The binder covered a largely nonpolar surface on the response regulatory domain of the Ycf55-like protein from Synechocystis sp., running from a loop and helix, across a β-strand, to a second helix. All structures and outcomes described here are computational predictions, plausible but not verified by measurement.

Target sequence: TIVIVDEDPVFRLGLITVLGRETGVQVLGEGETLDDLRQQLETLAPSILLIDPQFPRRSQSAWPLLRQLSSAYPQVKICLLTASLEYDQLLAAKTQGIAAYFPKGTAIADLVTGLKQVH

Starting binder, a 90-residue minibinder: SSSSFLYVMLGPSFIEIELGKSEDGRRILRIRGNITKEEKEKIKKFLREFKEKNRKNIIIILEPLSEFDEEAKREIVEYAREELGFEVRV

The binder's first strand paired with the target backbone at Y101, while its other strands, a helix and a loop gathered around L85, Y87 and L90. Below, residues numbered 58 or lower belong to the binder, and those numbered 83 or higher to the target. Each variant was built on, and compared with, the best design up to that point, the incumbent.

## Variant 1: L6R+I17V

L6, on the first strand, lay against L90, A93, K94 and Y101, and I17, on the second, touched L90. Per the model, L6R+I17V probably lowered affinity for the target. No reliable placement of the binder emerged. Charge in a nonpolar site or reduced cover of L90 could have been responsible.

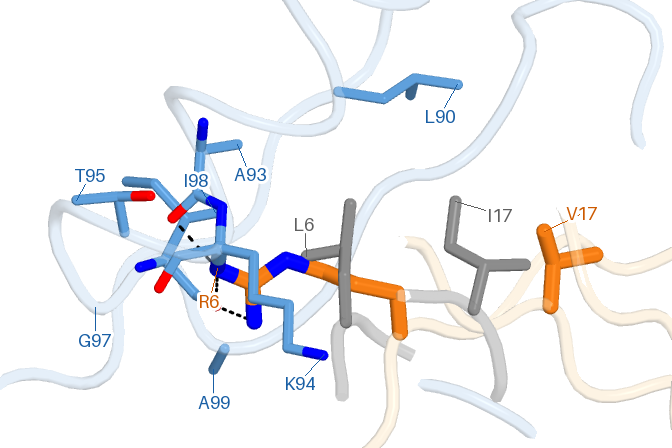
L6R+I17V near target L90, A93 and K94, with old side chains in gray, new ones in orange and target residues in blue. These views use one predicted model apiece and draw its polar contacts as dashes; the description keeps to bonds found in a majority of the models.

## Variant 2: L6M+F46V+F50E+I58F

Besides L6, this variant altered helix residues F46, which touched L85, and F50, which touched Y87 and L90, and loop residue I58, beside Y87. When the substitutions were introduced, predicted binding weakened. The complex was too uncertain to interpret, although replacing two aromatic rings plausibly eroded the nonpolar face.

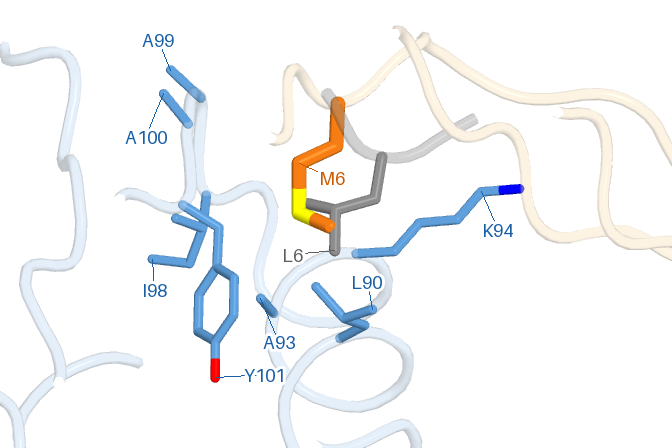
L6M beside target L90, A93, K94 and Y101.

## Variant 3: S1T+V8T

S1 had no persistent target contact, whereas V8, on the first strand, rested on Y101 and P103. S1T+V8T was a predicted setback for binding, and the model settled on no binding mode. Threonine resembles valine in shape, so its hydroxyl may have suited these rings poorly, though V8T was not tested alone.

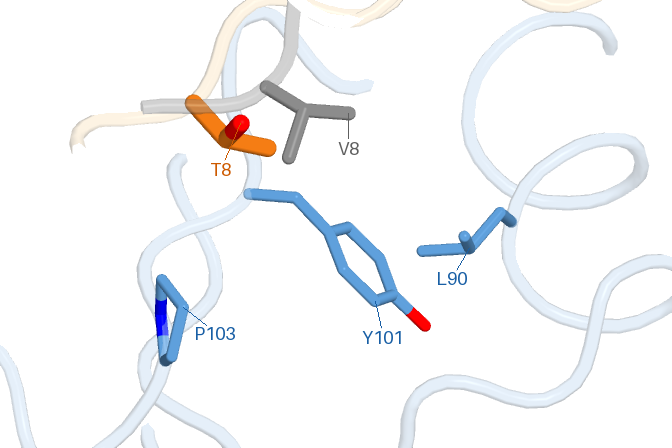
V8T beside target Y101 and P103.

## Variant 4: Y7P

Y7, on the first strand, contributed only backbone hydrogen bonding with Y101. According to the model, Y7P probably raised affinity greatly, and the variant became the incumbent. Proline kept the backbone bond, which its carbonyl can still accept, and added contact with A99, while L6 reached I98. Its ring may have held the strand in a shape suited to pairing.

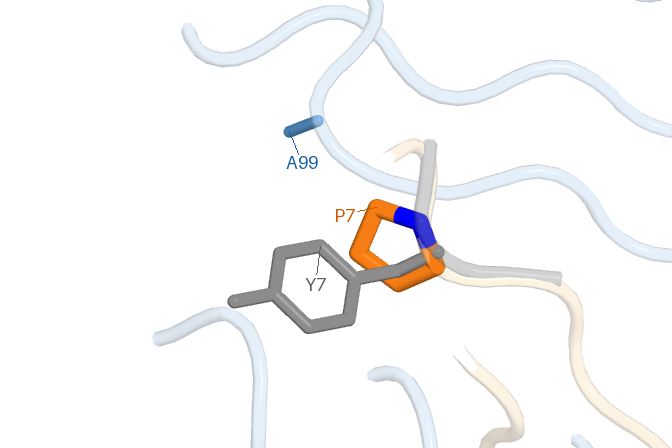
Y7P beside target A99.

## Variant 5: L19P

L19, on the second strand, sat against Y87, L90 and L91. With L19P in the incumbent, predicted binding was essentially unchanged, and leucine was kept. Proline retained these partners and added K94, but L6 lost L90 and the I28 backbone lost a hydrogen bond to Y87. The gains and losses may have cancelled.

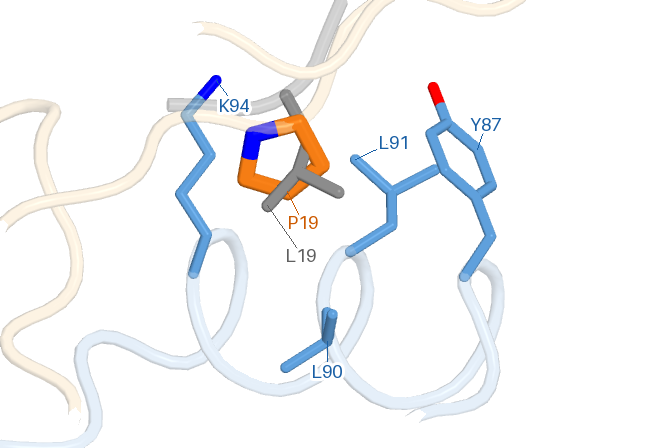
L19P among target Y87, L90, L91 and K94.

## Variant 6: P7D+V8I+R27P+F46L

P7 and V8 met A99, Y101 and P103, and F46 grazed L85. R27, on the third strand, lay against Y87 and formed a salt bridge with D88. The combination was a severe setback for modelled binding, leaving no credible complex. It removed both the favorable proline and the partner of D88, but the individual costs could not be separated.

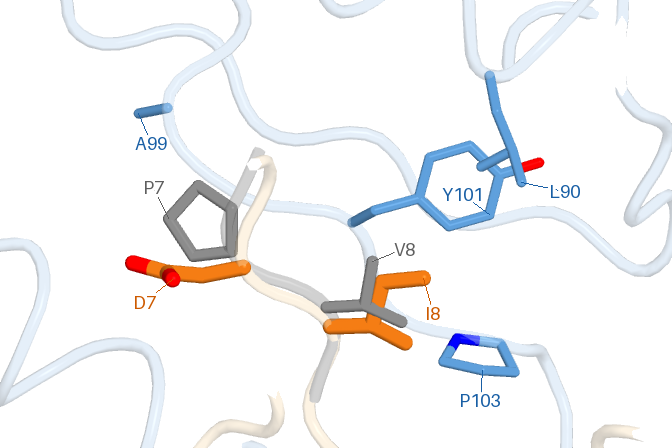
P7D+V8I near target A99, Y101 and P103.

## Variant 7: M9S+L19P+K42R+K53Q

M9 paired with the Y101 backbone and touched F102, D110 and G114, and L19 met Y87, L90 and L91. In the helix, K42 had no steady partner and K53 touched L85 and E86. Per the model, these substitutions probably boosted affinity, and all were carried forward.

Q53 hydrogen-bonded to the backbones of A83 and L85 and touched S84 and L85. S9 kept only Y101 and F102, P19 added K94, R42 remained unengaged, and L6 lost L90. A glutamine amide suits exposed loop backbone, making Q53 a plausible but unproven source of the gain.

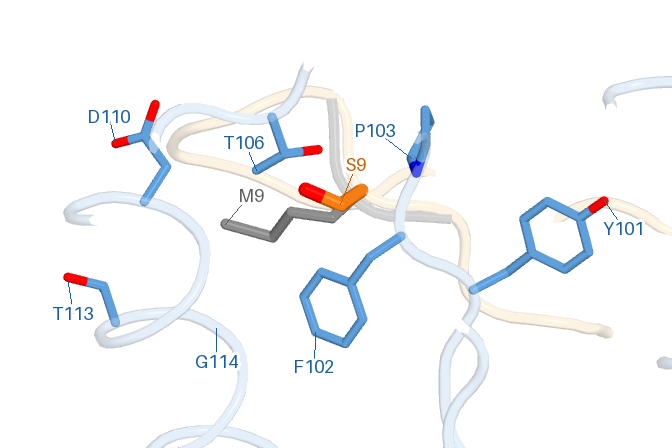
M9S near target Y101, F102, D110 and G114.

## Variant 8: E18L+F50V

E18, on the second strand, touched K94, and F50 covered Y87 and L90. When E18L+F50V was introduced, predicted binding weakened sharply. L18 made no lasting contact, and V50 reached only L85. Valine was probably too short to replace the ring, and losing an acid beside K94 may have added to the cost.

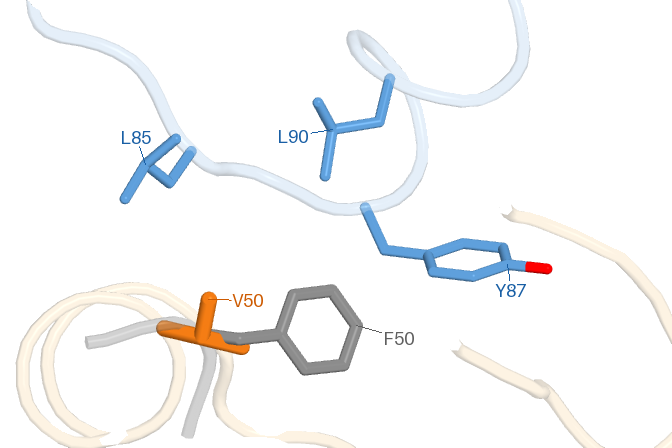
F50V near target L85, Y87 and L90.

## Variant 9: S3W+I58W

S3 had no regular target partner, while I58 abutted Y87. In this binder, S3W+I58W was a predicted setback. W3 found no partner either and W58 still touched Y87, but the R27–D88 salt bridge disappeared. The bulky indole at position 58 may have disturbed that neighborhood.

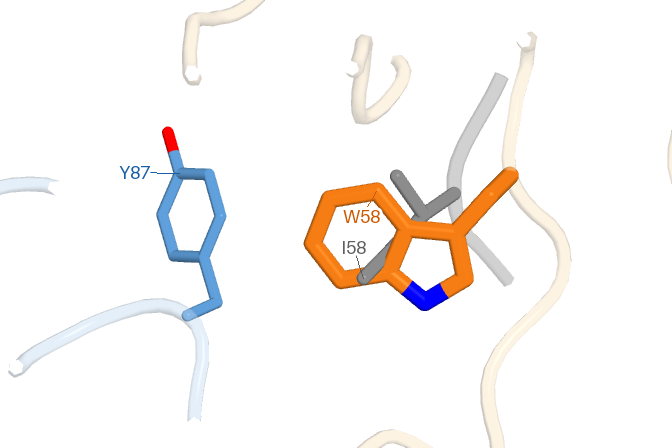
I58W beside target Y87.

## Variant 10: G11H

G11, in the loop after the first strand, only brushed T106 and D110. The model indicated that G11H probably lowered affinity. Histidine gained firmer contact with D110, but F14 lost A100, suggesting that a side chain here shifted the turn.

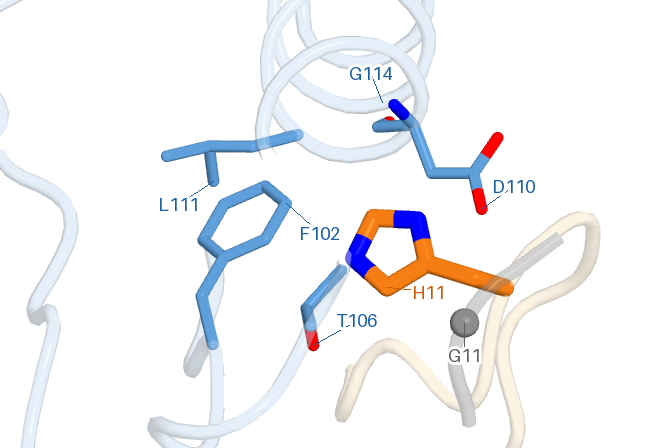
G11H near target T106 and D110.

## Variant 11: S9N

S9 paired with the Y101 backbone and touched F102. Introducing S9N left predicted binding about the same, and serine was retained. Asparagine reproduced both interactions, consistent with either small polar residue sufficing.

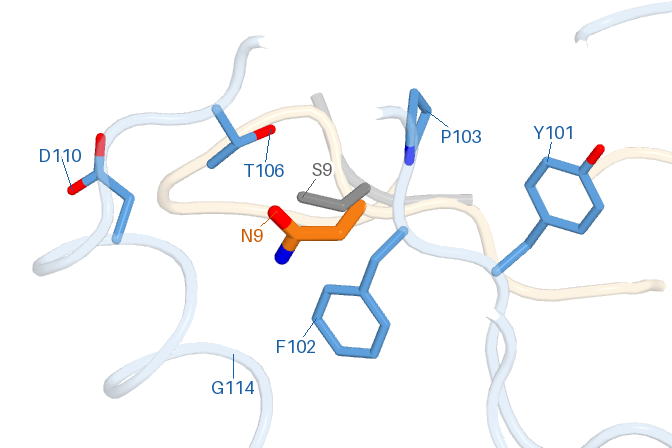
S9N beside target Y101 and F102.

## Variant 12: S4D+P19L

S4, near the amino terminus, grazed K94, and P19 touched Y87, L90, L91 and K94. S4D+P19L was an improvement for modelled binding and gave the new incumbent. D4 still only grazed K94, and L19 kept the other three partners but not K94. The contacts did not explain the gain. Since leucine and proline had been comparable earlier, attraction between D4 and K94 may have contributed.

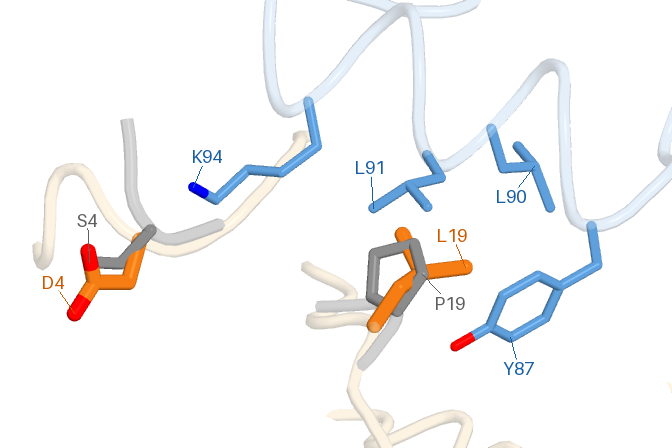
S4D+P19L near target Y87, L90, L91 and K94.

## Variant 13: S9E+N54E

S9 met Y101 and F102. N54, in the loop after the helix, hydrogen-bonded to the backbones of L85 and Y87 and touched E86 and Y87. Per the model, S9E+N54E probably lowered affinity substantially.

E9 kept its partners and added D110, whereas E54 retained only Y87. F50 gained contact with Y87, but I28 lost its hydrogen bond to it. Both glutamates were placed near acidic target residues, and glutamate lacks asparagine's side-chain donor, so repulsion and lost bonding may both have mattered.

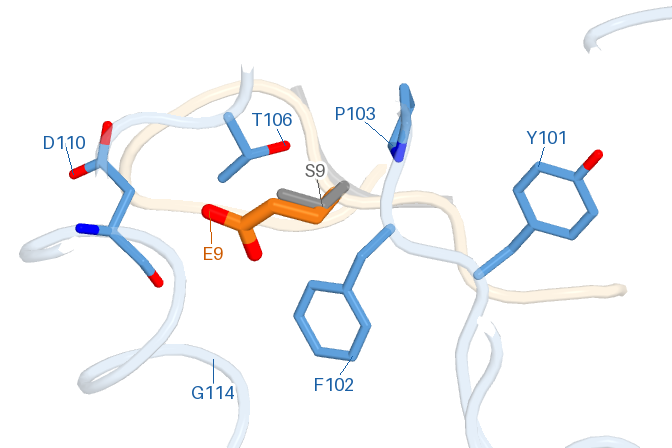
S9E near target Y101, F102 and D110.

## Variant 14: S9R+I17L

S9 adjoined Y101 and F102, and I17 touched L90. With S9R+I17L introduced, predicted binding was weaker. Both positions kept their partners, R9 and the P12 backbone hydrogen-bonded to Q117, and L6 exchanged I98 for L90. F14, however, lost A100 and F102, and the new polar bonds apparently did not repay that nonpolar contact.

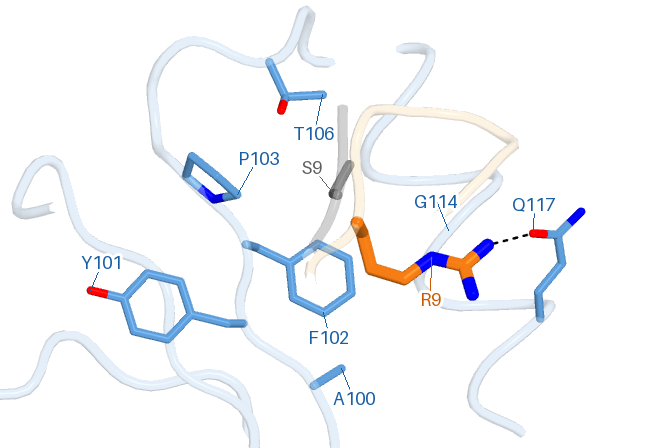
S9R near target A100, F102 and Q117.

## Variant 15: L19Y

The restored L19 lay against Y87, L90 and L91. L19Y was a large setback for predicted binding. Tyrosine reached K94 but lost L90, although F50 gained Y87. Leucine and proline had both touched L90, suggesting that the site needed a compact aliphatic group able to settle against it.

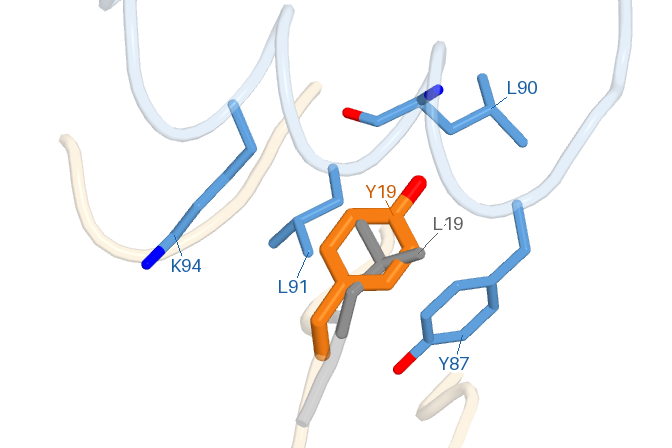
L19Y among target Y87, L90, L91 and K94.

## Variant 16: L6A+F14Y

L6 occupied the site lined by A93, K94, I98 and Y101, while F14, on the second strand, covered A100, F102 and G114. According to the model, L6A+F14Y probably reduced affinity greatly. No dependable complex was obtained. Alanine may have left a cavity, and the tyrosine hydroxyl may have lacked room or a partner.

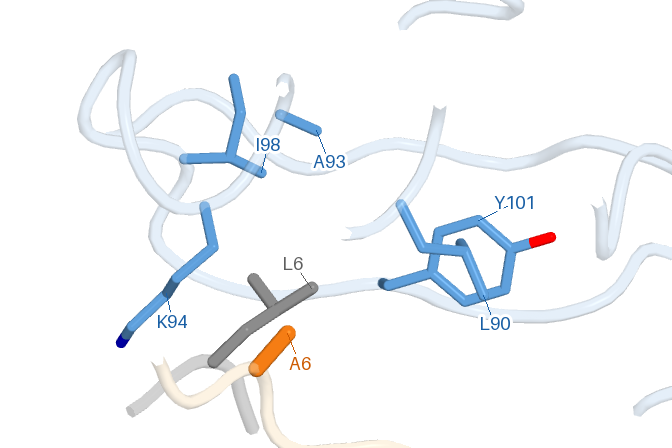
L6A near target A93, K94, I98 and Y101.

## Variant 17: F46L

F46 contacted L85 from the helix. When F46L was introduced alone, modelled binding weakened. Leucine still touched L85, F50 gained L85 and Y87, and F14 gained Q117, so the contacts offered no explanation. The ring may have supported the binder's own fold.

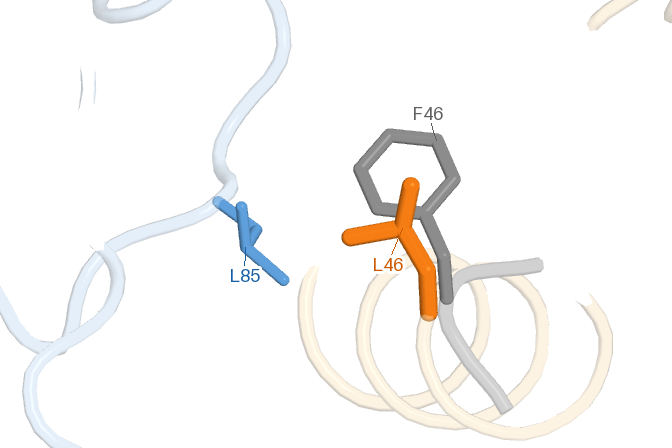
F46L beside target L85.

## Variant 18: S9P

S9 held the Y101 backbone and lay beside F102. S9P was a predicted setback for binding. Proline touched A100 and F102 but lost the backbone bond, probably because it has no amide hydrogen to donate. V8 also lost Y101, and F14 lost A100 and F102. New interactions of L10 with P103, P12 with Q117 and R42 with D110 evidently did not compensate.

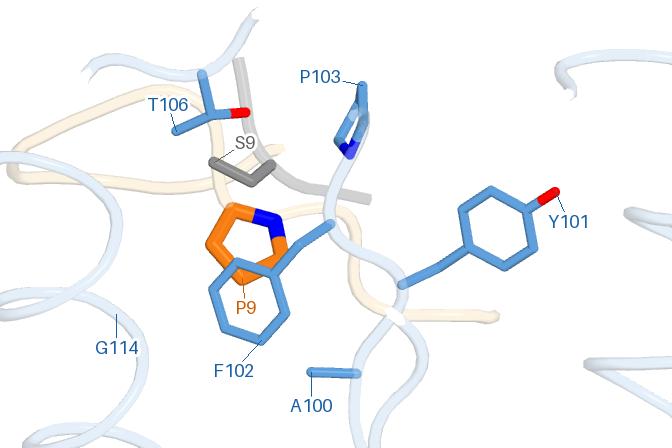
S9P near target A100, Y101 and F102.

## Variant 19: L6Y

L6 nestled among A93, K94, I98 and Y101. Per the model, L6Y probably lowered affinity. Tyrosine kept these partners and hydrogen-bonded to the L90 backbone, while P7 gained A100 and the L19 backbone bonded to K94. F14 nevertheless lost A100, hinting that the larger ring displaced the binder.

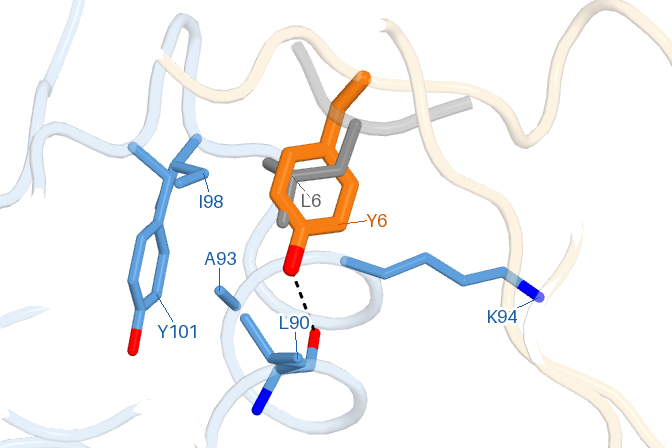
L6Y among target L90, A93, K94, I98 and Y101.

## The final design and the target's preferences

The best design overall was variant 12, which differed from the start by S4D+Y7P+M9S+K42R+K53Q. Its interface was modelled with confidence, and its predicted binding was far better than that of the starting binder.

Final sequence: SSSDFLPVSLGPSFIEIELGKSEDGRRILRIRGNITKEEKERIKKFLREFKEQNRKNIIIILEPLSEFDEEAKREIVEYAREELGFEVRV

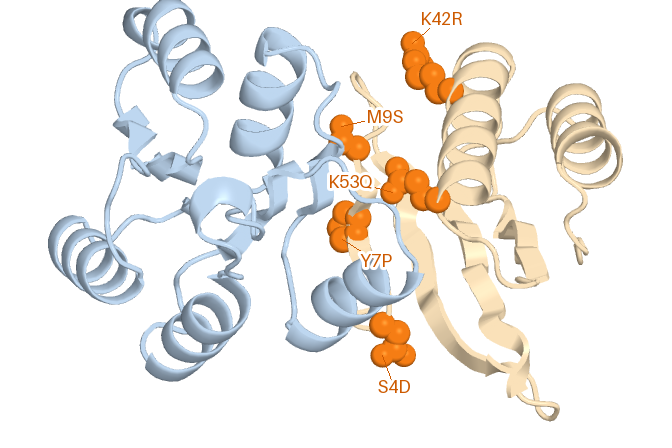
The final complex, with the target in pale blue, the binder in pale orange and side chains differing from the start as orange spheres.

The predictions favored a strand paired with target Y101, with proline at position 7 and a small polar residue that preserved the backbone bond at position 9. They favored nonpolar side chains around it: leucine at 6 against A93, K94 and I98, valine at 8 against Y101, and phenylalanine at 14 over A100 and F102, with glycine at 11 in the turn.

Around target L85, Y87 and L90, the model preferred a compact aliphatic residue at 19, isoleucine at 17 and 58, and phenylalanine at 46 and 50. Amides at 53 and 54 suited the exposed loop backbone, and R27 complemented D88. Several of these preferences rested only on combined substitutions.

The predictions argued against proline at 9, histidine at 11, tyrosine at 6 or 19, shrinking the helix aromatics and, less certainly, acids facing E86 or D110. Additional hydrogen bonds brought no predicted advantage when they came with the loss of F14's nonpolar contacts.